# A Small Binder on a TlpA-Family Reductase: A Walk Through Its Interface

## The target and its site

The target was a TlpA family protein disulfide reductase from Alphaproteobacteria, possibly one domain of the full protein. Proteins of this family have a thioredoxin-like fold and typically use a pair of cysteines to handle disulfide bonds.

Target sequence: MVGAADAAGAARNPLAVGEVAAFVFKATPEPLPAFTFADGAGQPRSLADFHGKVVLLNLWATWCAPCRKEMPGLDRLQGARGGPTFEVVALSVDRQGAAVAQKFLNDIGVKNLRLHIDSGSRSLSTWAITGLPTTILIGRDGREIGRLAGPAEWDTPDAIRLIEAALR

The site lay beside that cysteine motif. Its greasy part comprised W63, V93, L124, L132 and P133 of the target. Around it sat a more polar rim, with R95, S119, G120, S121, R122 and S125, and a stretch of loop from I129 to G131. A149 and G150 closed one side.

The binder was a 65-residue minibinder.

Starting binder sequence: MAYFVPKSVSPEEAIRRAKEFFRRRGQIDDADDFSYGFGVHKAEDGAFIQPDGLSEEEAIRRLAQ

This is the structural model for those sequences.
Amino acid sequence: MVGAADAAGAARNPLAVGEVAAFVFKATPEPLPAFTFADGAGQPRSLADFHGKVVLLNLWATWCAPCRKEMPGLDRLQGARGGPTFEVVALSVDRQGAAVAQKFLNDIGVKNLRLHIDSGSRSLSTWAITGLPTTILIGRDGREIGRLAGPAEWDTPDAIRLIEAALR
Amino acid sequence: MAYFVPKSVSPEEAIRRAKEFFRRRGQIDDADDFSYGFGVHKAEDGAFIQPDGLSEEEAIRRLAQ
Repeated sequence: MVGAADAAGAARNPLAVGEVAAFVFKATPEPLPAFTFADGAGQPRSLADFHGKVVLLNLWATWCAPCRKEMPGLDRLQGARGGPTFEVVALSVDRQGAAVAQKFLNDIGVKNLRLHIDSGSRSLSTWAITGLPTTILIGRDGREIGRLAGPAEWDTPDAIRLIEAALR
Repeated sequence: MAYFVPKSVSPEEAIRRAKEFFRRRGQIDDADDFSYGFGVHKAEDGAFIQPDGLSEEEAIRRLAQ
């Protein structure tokens, strides 16, 4: 399923529909450049730490209204599907750092997402991201399957079908 | 969406790019140009620009700082 878009680069992938219609598949899964960010406790982390899991990597900031709007759905998705094979990684680019981002997550009642932080915002240029929110779907091998620029309702059937295809 | 612009881009060009980005995404309308501003959030290697907040002139000054 995931490979169906590779040969037809310009053709629409049948998984990019409805709530995730804006998802753009890479022609083939591509390596993402290495980048070190931090968890909520300040410990260094990288995408290599999640190798073996499908990762839904979400770049966001507390001041970004559409980022804030999609956060509850990401939290519900993590609660329902997170585990040994799948994880939502919420990476805040708030310059003020982890405390500001964590306070926001607490204030809106996030229960399942674990904060990751890149207060220098260097992930944006490293991963060629032009705006927030941007969500990158990463296969178990650490390669980017594709990305969605803008918000989405990530805990809906359309989004889950997209994620499940990556799990196969 | 908030648009990200690298440090290497001049403030005036950054605003021009942000306008085009917002227009392509339907976040602003050419007919409603007067109803929005530019929120600026500085970062180490660039800035984020939102379609709300400061006047274009003030946003350019903020980006230049």

In the starting design, M1 and strand 1 (A2, F4) ran along the target's L132 and T130, where the backbones of A2 and F4 hydrogen-bonded to the target's backbone. F48, on strand 3, sat in the greasy centre against W63, V93, S121, L124 and L132. H41 and Q50 lay against W63, while E44 and D45 reached the polar rim.

Structures and binding changes alike are a model's predictions; nobody observed them in an experiment. Each mutant was built on the best design so far, and replaced it only if predicted to do better.

## Strand 2 and the loop after it

The first mutant combined K to D at position 42 with A to L at position 43, both on strand 2. It scored below the starting design. D42 touched the target's R95 only lightly, as K42 had, although its charge was now opposite to arginine's. L43 packed on S121, which A43 had only grazed. Nearby, E44 lost its contact with G120, and F48 gave up V93 while gaining G131. A bulky, greasy leucine was perhaps a poor match for a small polar serine.

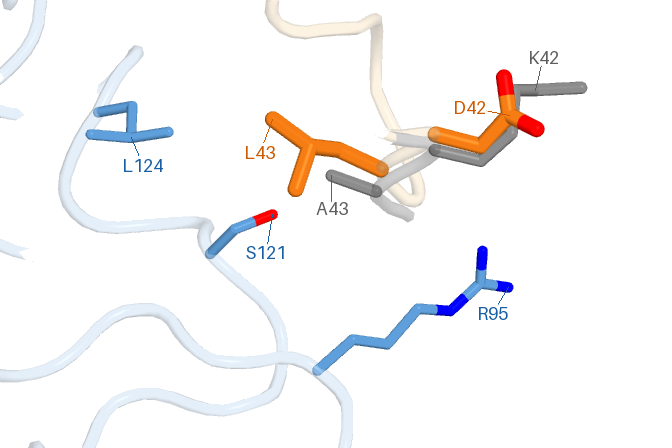
Substitutions A43L and K42D near target residues R95, S121 and L124, with the old side chains in gray, the new ones in orange and the target in blue. Dashes in these pictures mark polar contacts in a single prediction; the description keeps to bonds found in a majority of the models.

Next came Y to Q at position 3 on strand 1, F to Y at position 21 on helix 1, and E to L at position 44 in the loop. This mutant was far less likely to bind, by the model, which could not place it reliably, so its new contacts are unknown. Before the change, Y3 and F21 had only brushed the loop around T130, while E44 had packed on G120. One possible reason is that E44L put a greasy side chain where a charged one had faced a polar rim.

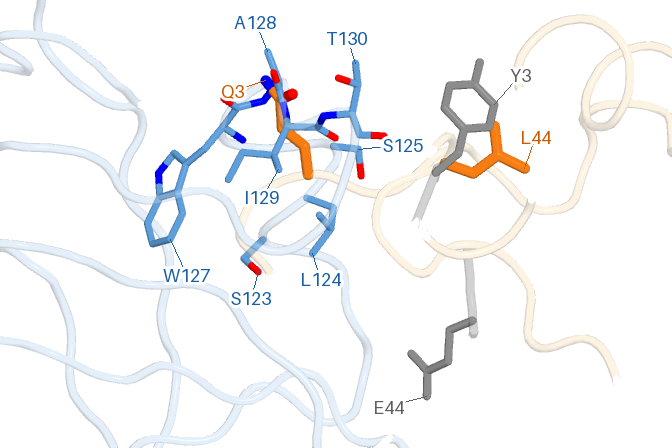
Substitutions Y3Q and E44L, with the variant laid onto the earlier design's pose, near target residues L124, I129 and T130.

## Strand 1, the N-terminus and strand 3

The next mutant carried F to M at position 4, D to F at position 45 and Q to M at position 50. The predicted effect was strongly negative, and the modelled pose was too uncertain to read. F4 had packed on L124 and T130, D45 had packed on R122 and hydrogen-bonded to S125, and the side chain of Q50 had hydrogen-bonded to the backbone of W63. Methionine cannot make that last kind of bond with its side chain, which may have contributed.

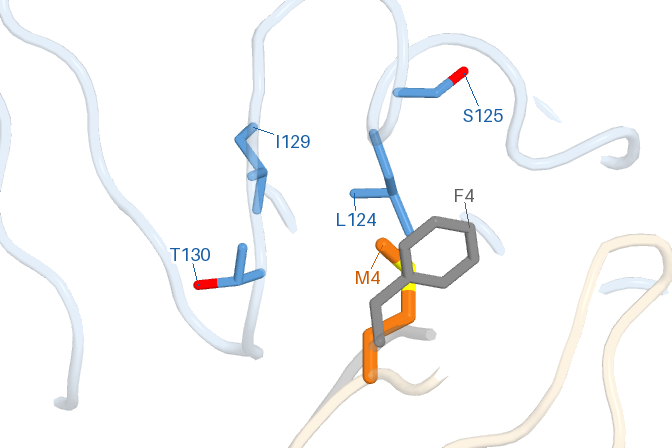
Substitution F4M near target residues L124, S125, I129 and T130.

M to Y at position 1, A to N at position 2 and R to K at position 25 were then tried together. This mutant came out far behind in the prediction, again without a dependable pose. M1 had covered L132, P133 and the neighbouring small residues, A2 had packed on W63, and the side chain of R25 had hydrogen-bonded to the backbone of A149. R25K kept the positive charge; A2N, by contrast, set a larger polar group against an aromatic ring, a plausible source of trouble.

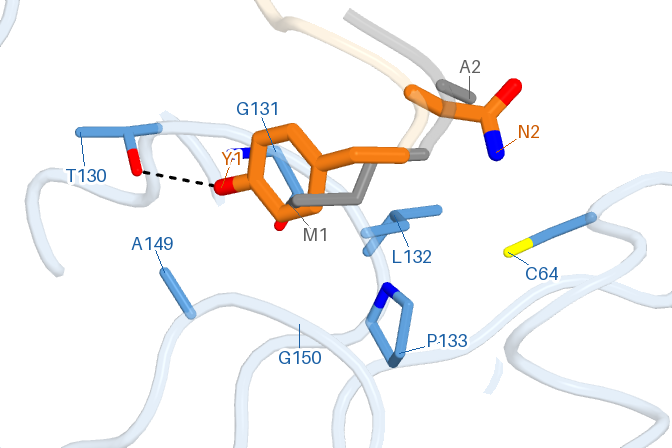
Substitutions M1Y and A2N near target residues T130, L132, P133 and A149.

F to Y at position 4 and Q to F at position 50 made up the following mutant. It was less likely to bind, by the model, though the drop was not among the large ones. Where the new side chains settled could not be told. Tyrosine keeps the ring of F4 but adds a hydroxyl, which may have been unwelcome beside the greasy L124. Q50F also removed a polar side chain that had bonded to the backbone of W63, so the blame cannot be divided.

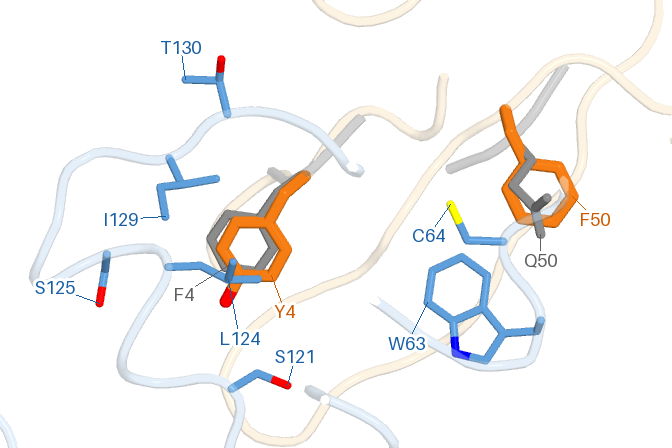
Substitutions F4Y and Q50F near target residues W63, L124, I129 and T130.

Another mutant joined Y to F at position 3, K to L at position 42, A to W at position 43 and E to L at position 44. It was predicted to destabilize the complex severely, and no trustworthy placement emerged. Only E44 had made a firm contact, with G120; the other three had merely skimmed R95, S121 or the T130 loop. The size of tryptophan beside S121 is a likely problem, but four substitutions moved at once.

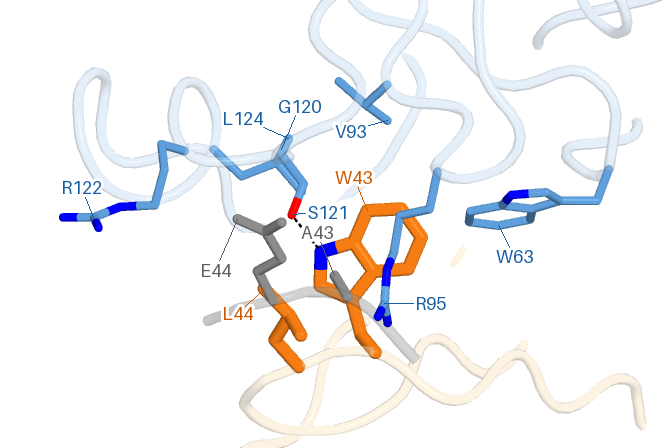
Substitutions A43W and E44L near target residues R95, G120, S121 and R122.

The N-terminus was revisited with M to I at position 1 and A to K at position 2. The mutant scored far below the best design so far, and its contacts could not be resolved. Isoleucine is still greasy, as M1 was against L132 and P133. Lysine is a sharper change, exchanging a small side chain against W63 for a long, charged one, so A2K may have mattered more.

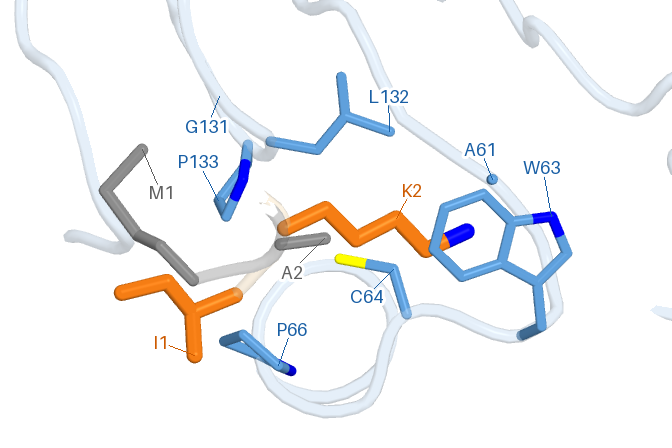
Substitutions M1I and A2K, with the variant laid onto the earlier design's pose, near target residues W63, G131, L132 and P133.

Y to L at position 3 was then paired with H to R at position 41. By the model this mutant was far less likely to bind, and its position on the target stayed unclear. Y3 had barely met T130 and G131, whereas H41 had packed on W63. Histidine is both aromatic and polar; arginine kept only the polarity, which may have weakened the match to tryptophan. What Y3L did by itself could not be seen.

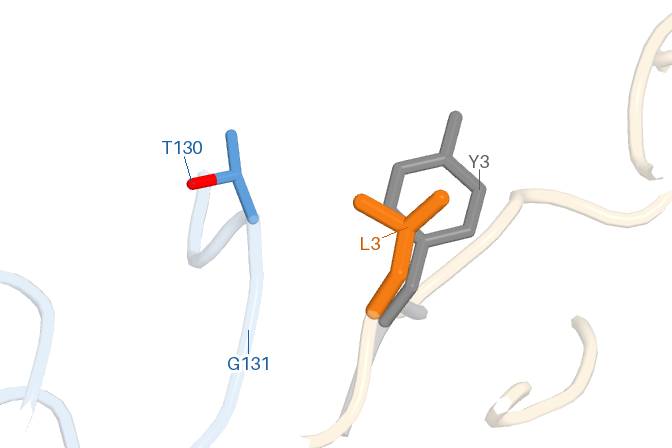
Substitution Y3L near target residues T130 and G131.

## The rim around S121 and the edge of W63

The next mutant had A to S at position 43 and Q to N at position 50. It came out ahead in the prediction and became the best design so far. S43 now hydrogen-bonded to S121, which A43 had only grazed. N50 lost the side-chain bond to the backbone of W63 and touched that residue only lightly. The likeliest gain is the small hydroxyl meeting a polar neighbour, although the two substitutions were not separated.

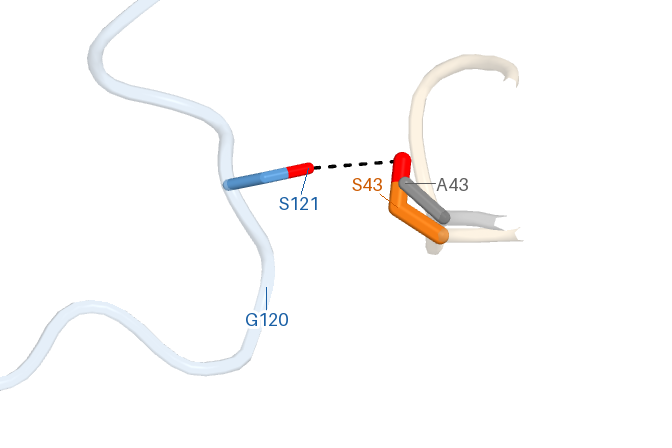
Substitution A43S near target residues G120 and S121.

On that design, K to Q at position 42, D to W at position 45 and N to E at position 50 were combined. The mutant was predicted to stabilize the complex and was carried forward. D45 had by then formed a salt bridge with R122 as well as its bond to S125; W45 gave up both, but packed on G120 and R122, and its backbone hydrogen-bonded to the backbone of G120. E50 packed on W63, Q42 still only brushed R95, and the side chain of S43 gained bonds to the backbone of S119 and G120. Tryptophan's broad surface may have made up for the lost charge pairing.

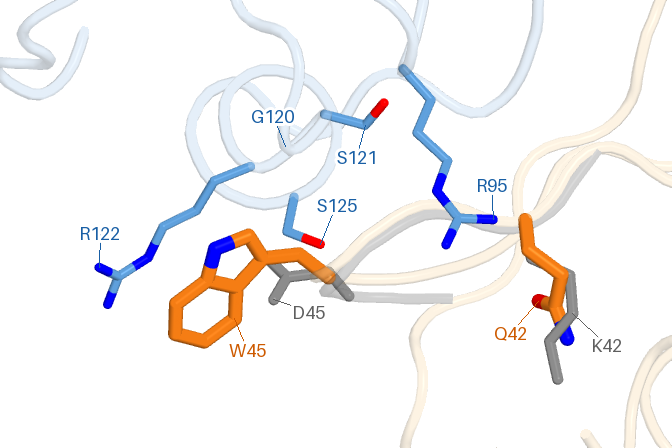
Substitutions D45W and K42Q near target residues R95, G120, R122 and S125.

## The greasy centre around F48

A to K at position 2, F to Y at position 4 and F to Y at position 48 came next. The predicted effect was strongly negative, and the pose was unreliable. F48 had sat among W63, V93, L124 and L132, and F4 had packed on L124. Both tyrosines added a hydroxyl to largely greasy surroundings, which may have cost binding in the model, as may the charge of K2.

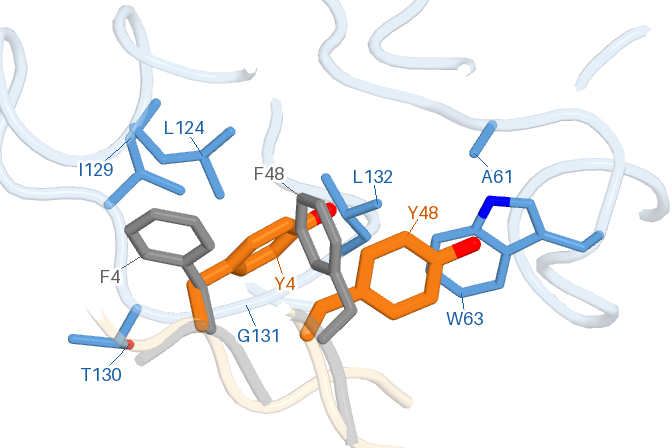
Substitutions F48Y and F4Y, with the variant laid onto the earlier design's pose, near target residues W63, L124, T130 and L132.

A to S at position 2, F to Y at position 48 and E to F at position 50 formed the following mutant. It scored far below the best design so far, with no firm placement to examine. All three replaced residues had packed on W63. A2S was a small change in size, so the polar addition at F48 is a reasonable suspect, but not an isolated one.

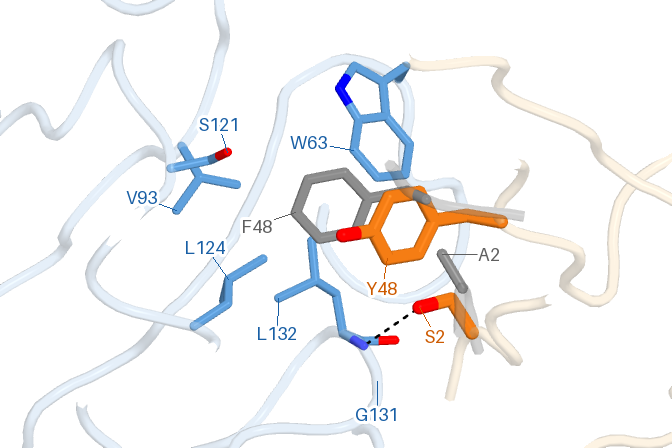
Substitutions F48Y and A2S near target residues W63, V93, L124 and L132.

Y to H at position 3 and H to F at position 41 were tested together. The model rated this mutant far less likely to bind and gave no usable picture of its contacts. F41 kept an aromatic ring for W63 but lost histidine's polarity, so a ring alone may not have been enough there.

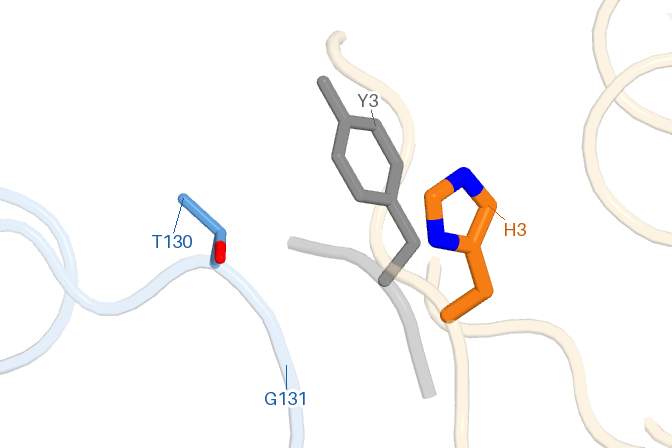
Substitution Y3H near target residues T130 and G131.

The next mutant changed M to T at position 1, H to K at position 41, W to Y at position 45 and F to S at position 48. It fell far behind in the prediction, and its binding position was uncertain. Serine is much too small to fill the space of F48 among W63, V93, L124 and L132, a probable loss, though three other contacting residues changed too.

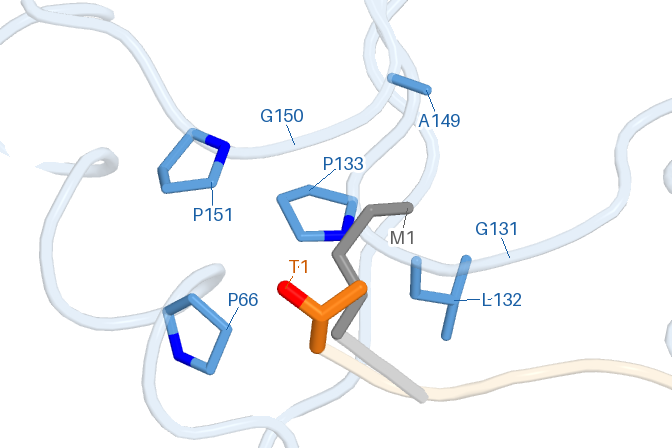
Substitution M1T, with the variant laid onto the earlier design's pose, near target residues L132, P133, A149 and G150.

M to Y at position 1, A to Y at position 2 and E to F at position 50 followed. This mutant was predicted to destabilize the complex strongly, yet its pose could be read. Y1 kept the packing of M1, added T130, and hydrogen-bonded there and to the backbone of G131. Y2 still packed on W63, reached C64 and P66, and bonded to the backbone of A65. However, F50 lost W63, and S43 lost all its hydrogen bonds to S119, G120 and S121. Those losses may have outweighed the gains; the contacts alone do not settle it.

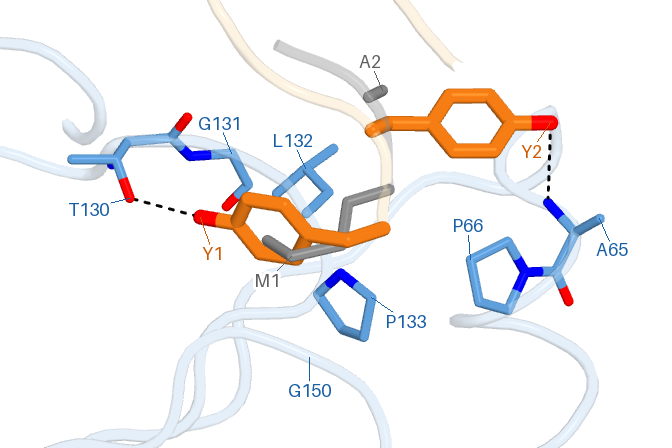
Substitutions M1Y and A2Y near target residues A65, P66, T130, L132 and P133.

S to L at position 43 and F to E at position 48 came next. The mutant was far less likely to bind, by the model, and could not be placed with assurance. E48 brought a charge into the greasiest part of the site, and L43 could not replace the hydrogen bonds of S43. Either could plausibly have hurt.

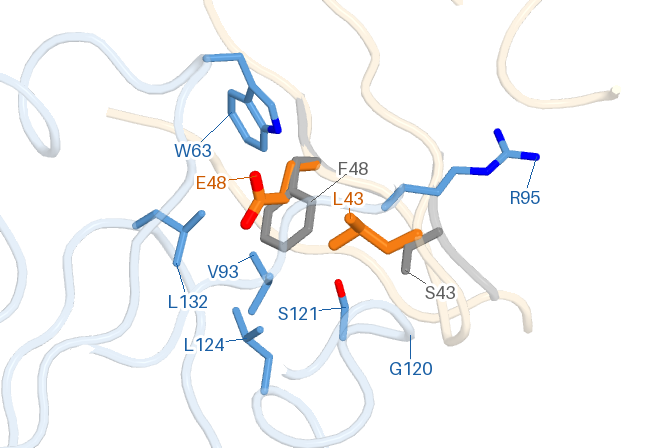
Substitutions F48E and S43L, with the variant laid onto the earlier design's pose, near target residues W63, V93, S121 and L124.

## Outlying positions and the rim loop

The next mutant combined Y to L at position 3, E to R at position 12, R to H at position 25 and P to L at position 51. It scored above its parent and became the best design so far. L3 brushed T130 and G131 much as Y3 had. H25 only grazed A149, losing the bond R25 had made to its backbone, and M1 lost G131, L132 and P133 while keeping A149 and G150. Positions 12 and 51 had no steady contact before or after. The contacts therefore do not explain the gain.

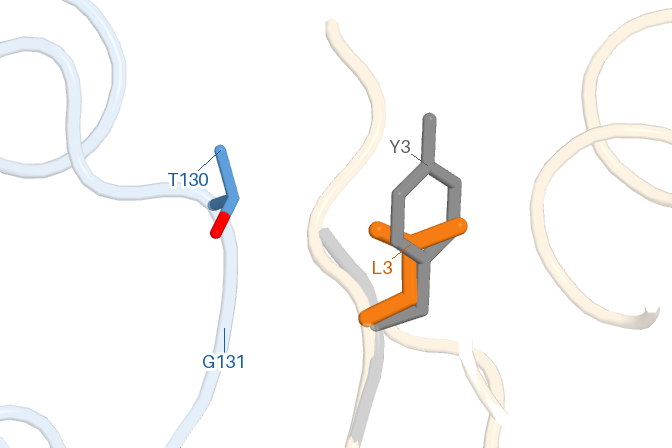
Substitution Y3L near target residues T130 and G131.

A to K at position 2, S to D at position 43 and W to N at position 45 were then brought together. The predicted effect was strongly negative, and the modelled pose gave no reliable contacts. Asparagine offers much less surface than W45 had laid on G120 and R122, one likely reason among three changed contacts.

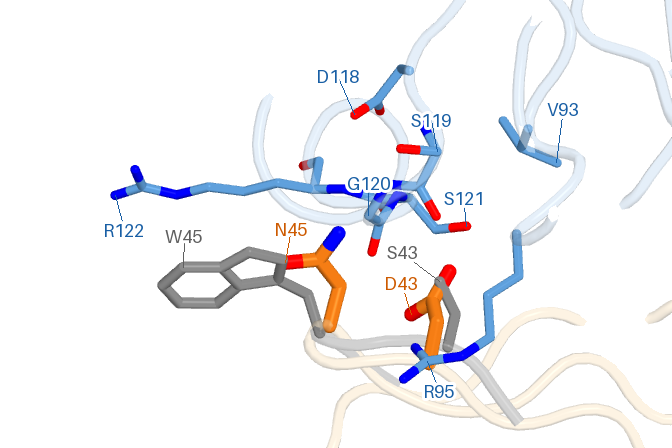
Substitutions S43D and W45N, with the variant laid onto the earlier design's pose, near target residues S119, G120, S121 and R122.

A further mutant carried A to S at position 2, H to R at position 41, S to D at position 43 and W to D at position 45. It came out far behind in the prediction, without a clear pose. W45D restored the starting residue, but in a changed setting: a second aspartate now sat close by at position 43. Two neighbouring negative charges may have repelled each other.

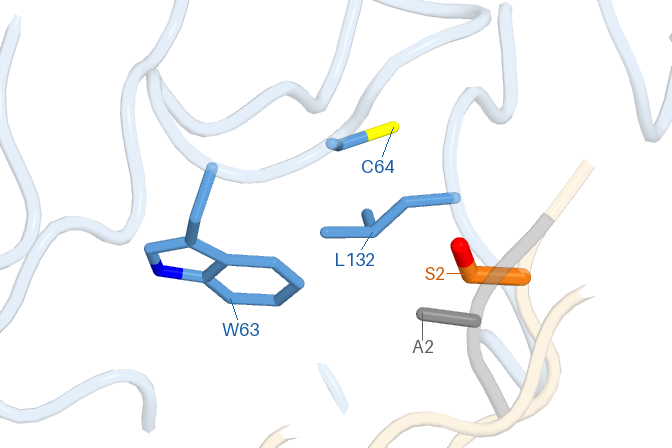
Substitution A2S near target residues W63, C64 and L132.

## The best design overall

The best design of all was the mutant that brought in Y3L, E12R, R25H and P51L, on top of the earlier A43S, K42Q, D45W and the change at position 50 from Q through N to E. The model rated it far more likely to bind than the starting design, and its predicted interface was confident.

Best binder sequence: MALFVPKSVSPREAIRRAKEFFRRHGQIDDADDFSYGFGVHQSEWGAFIELDGLSEEEAIRRLAQ

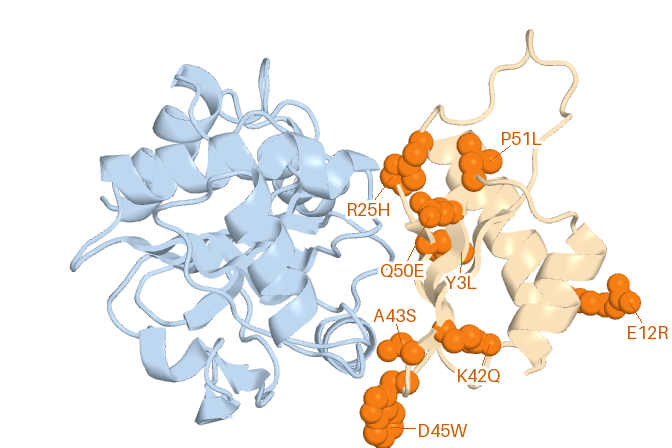
The whole final complex, with the target in pale blue, the binder in pale orange and the side chains that differ from the start as orange spheres.

## What this target wants from a binder

The predictions favor a large, purely greasy aromatic at position 48, in the pocket formed by the target's W63, V93, L124 and L132. Tyrosine, serine and glutamate there appeared only in mutants that fell far behind, always with other changes. Phenylalanine at position 4 is favored beside L124 on similar, equally unseparated evidence.

Against W63, the predictions favor a small alanine at position 2 and histidine at position 41; every replacement tried at either was in a losing mutant. Position 50 seems to want a polar side chain: asparagine and then glutamate came with gains, methionine and phenylalanine with losses.

On the polar rim, position 43 suits a small serine that can hydrogen-bond to S119, G120 and S121, whereas leucine, tryptophan and aspartate are best avoided. Tryptophan at position 45 is favored over G120 and R122, and glutamate at position 44 is better not exchanged for leucine.

Elsewhere the guidance is weaker. Methionine at position 1 was never improved upon, even though richer contacts from tyrosine came with a large predicted loss. Leucine at position 3 appeared in both a losing and a winning mutant, so its partners evidently mattered. The gain that came with positions 3, 12, 25 and 51 remains unexplained. Because no substitution was tested alone, each preference here is a working hypothesis, to be checked one change at a time.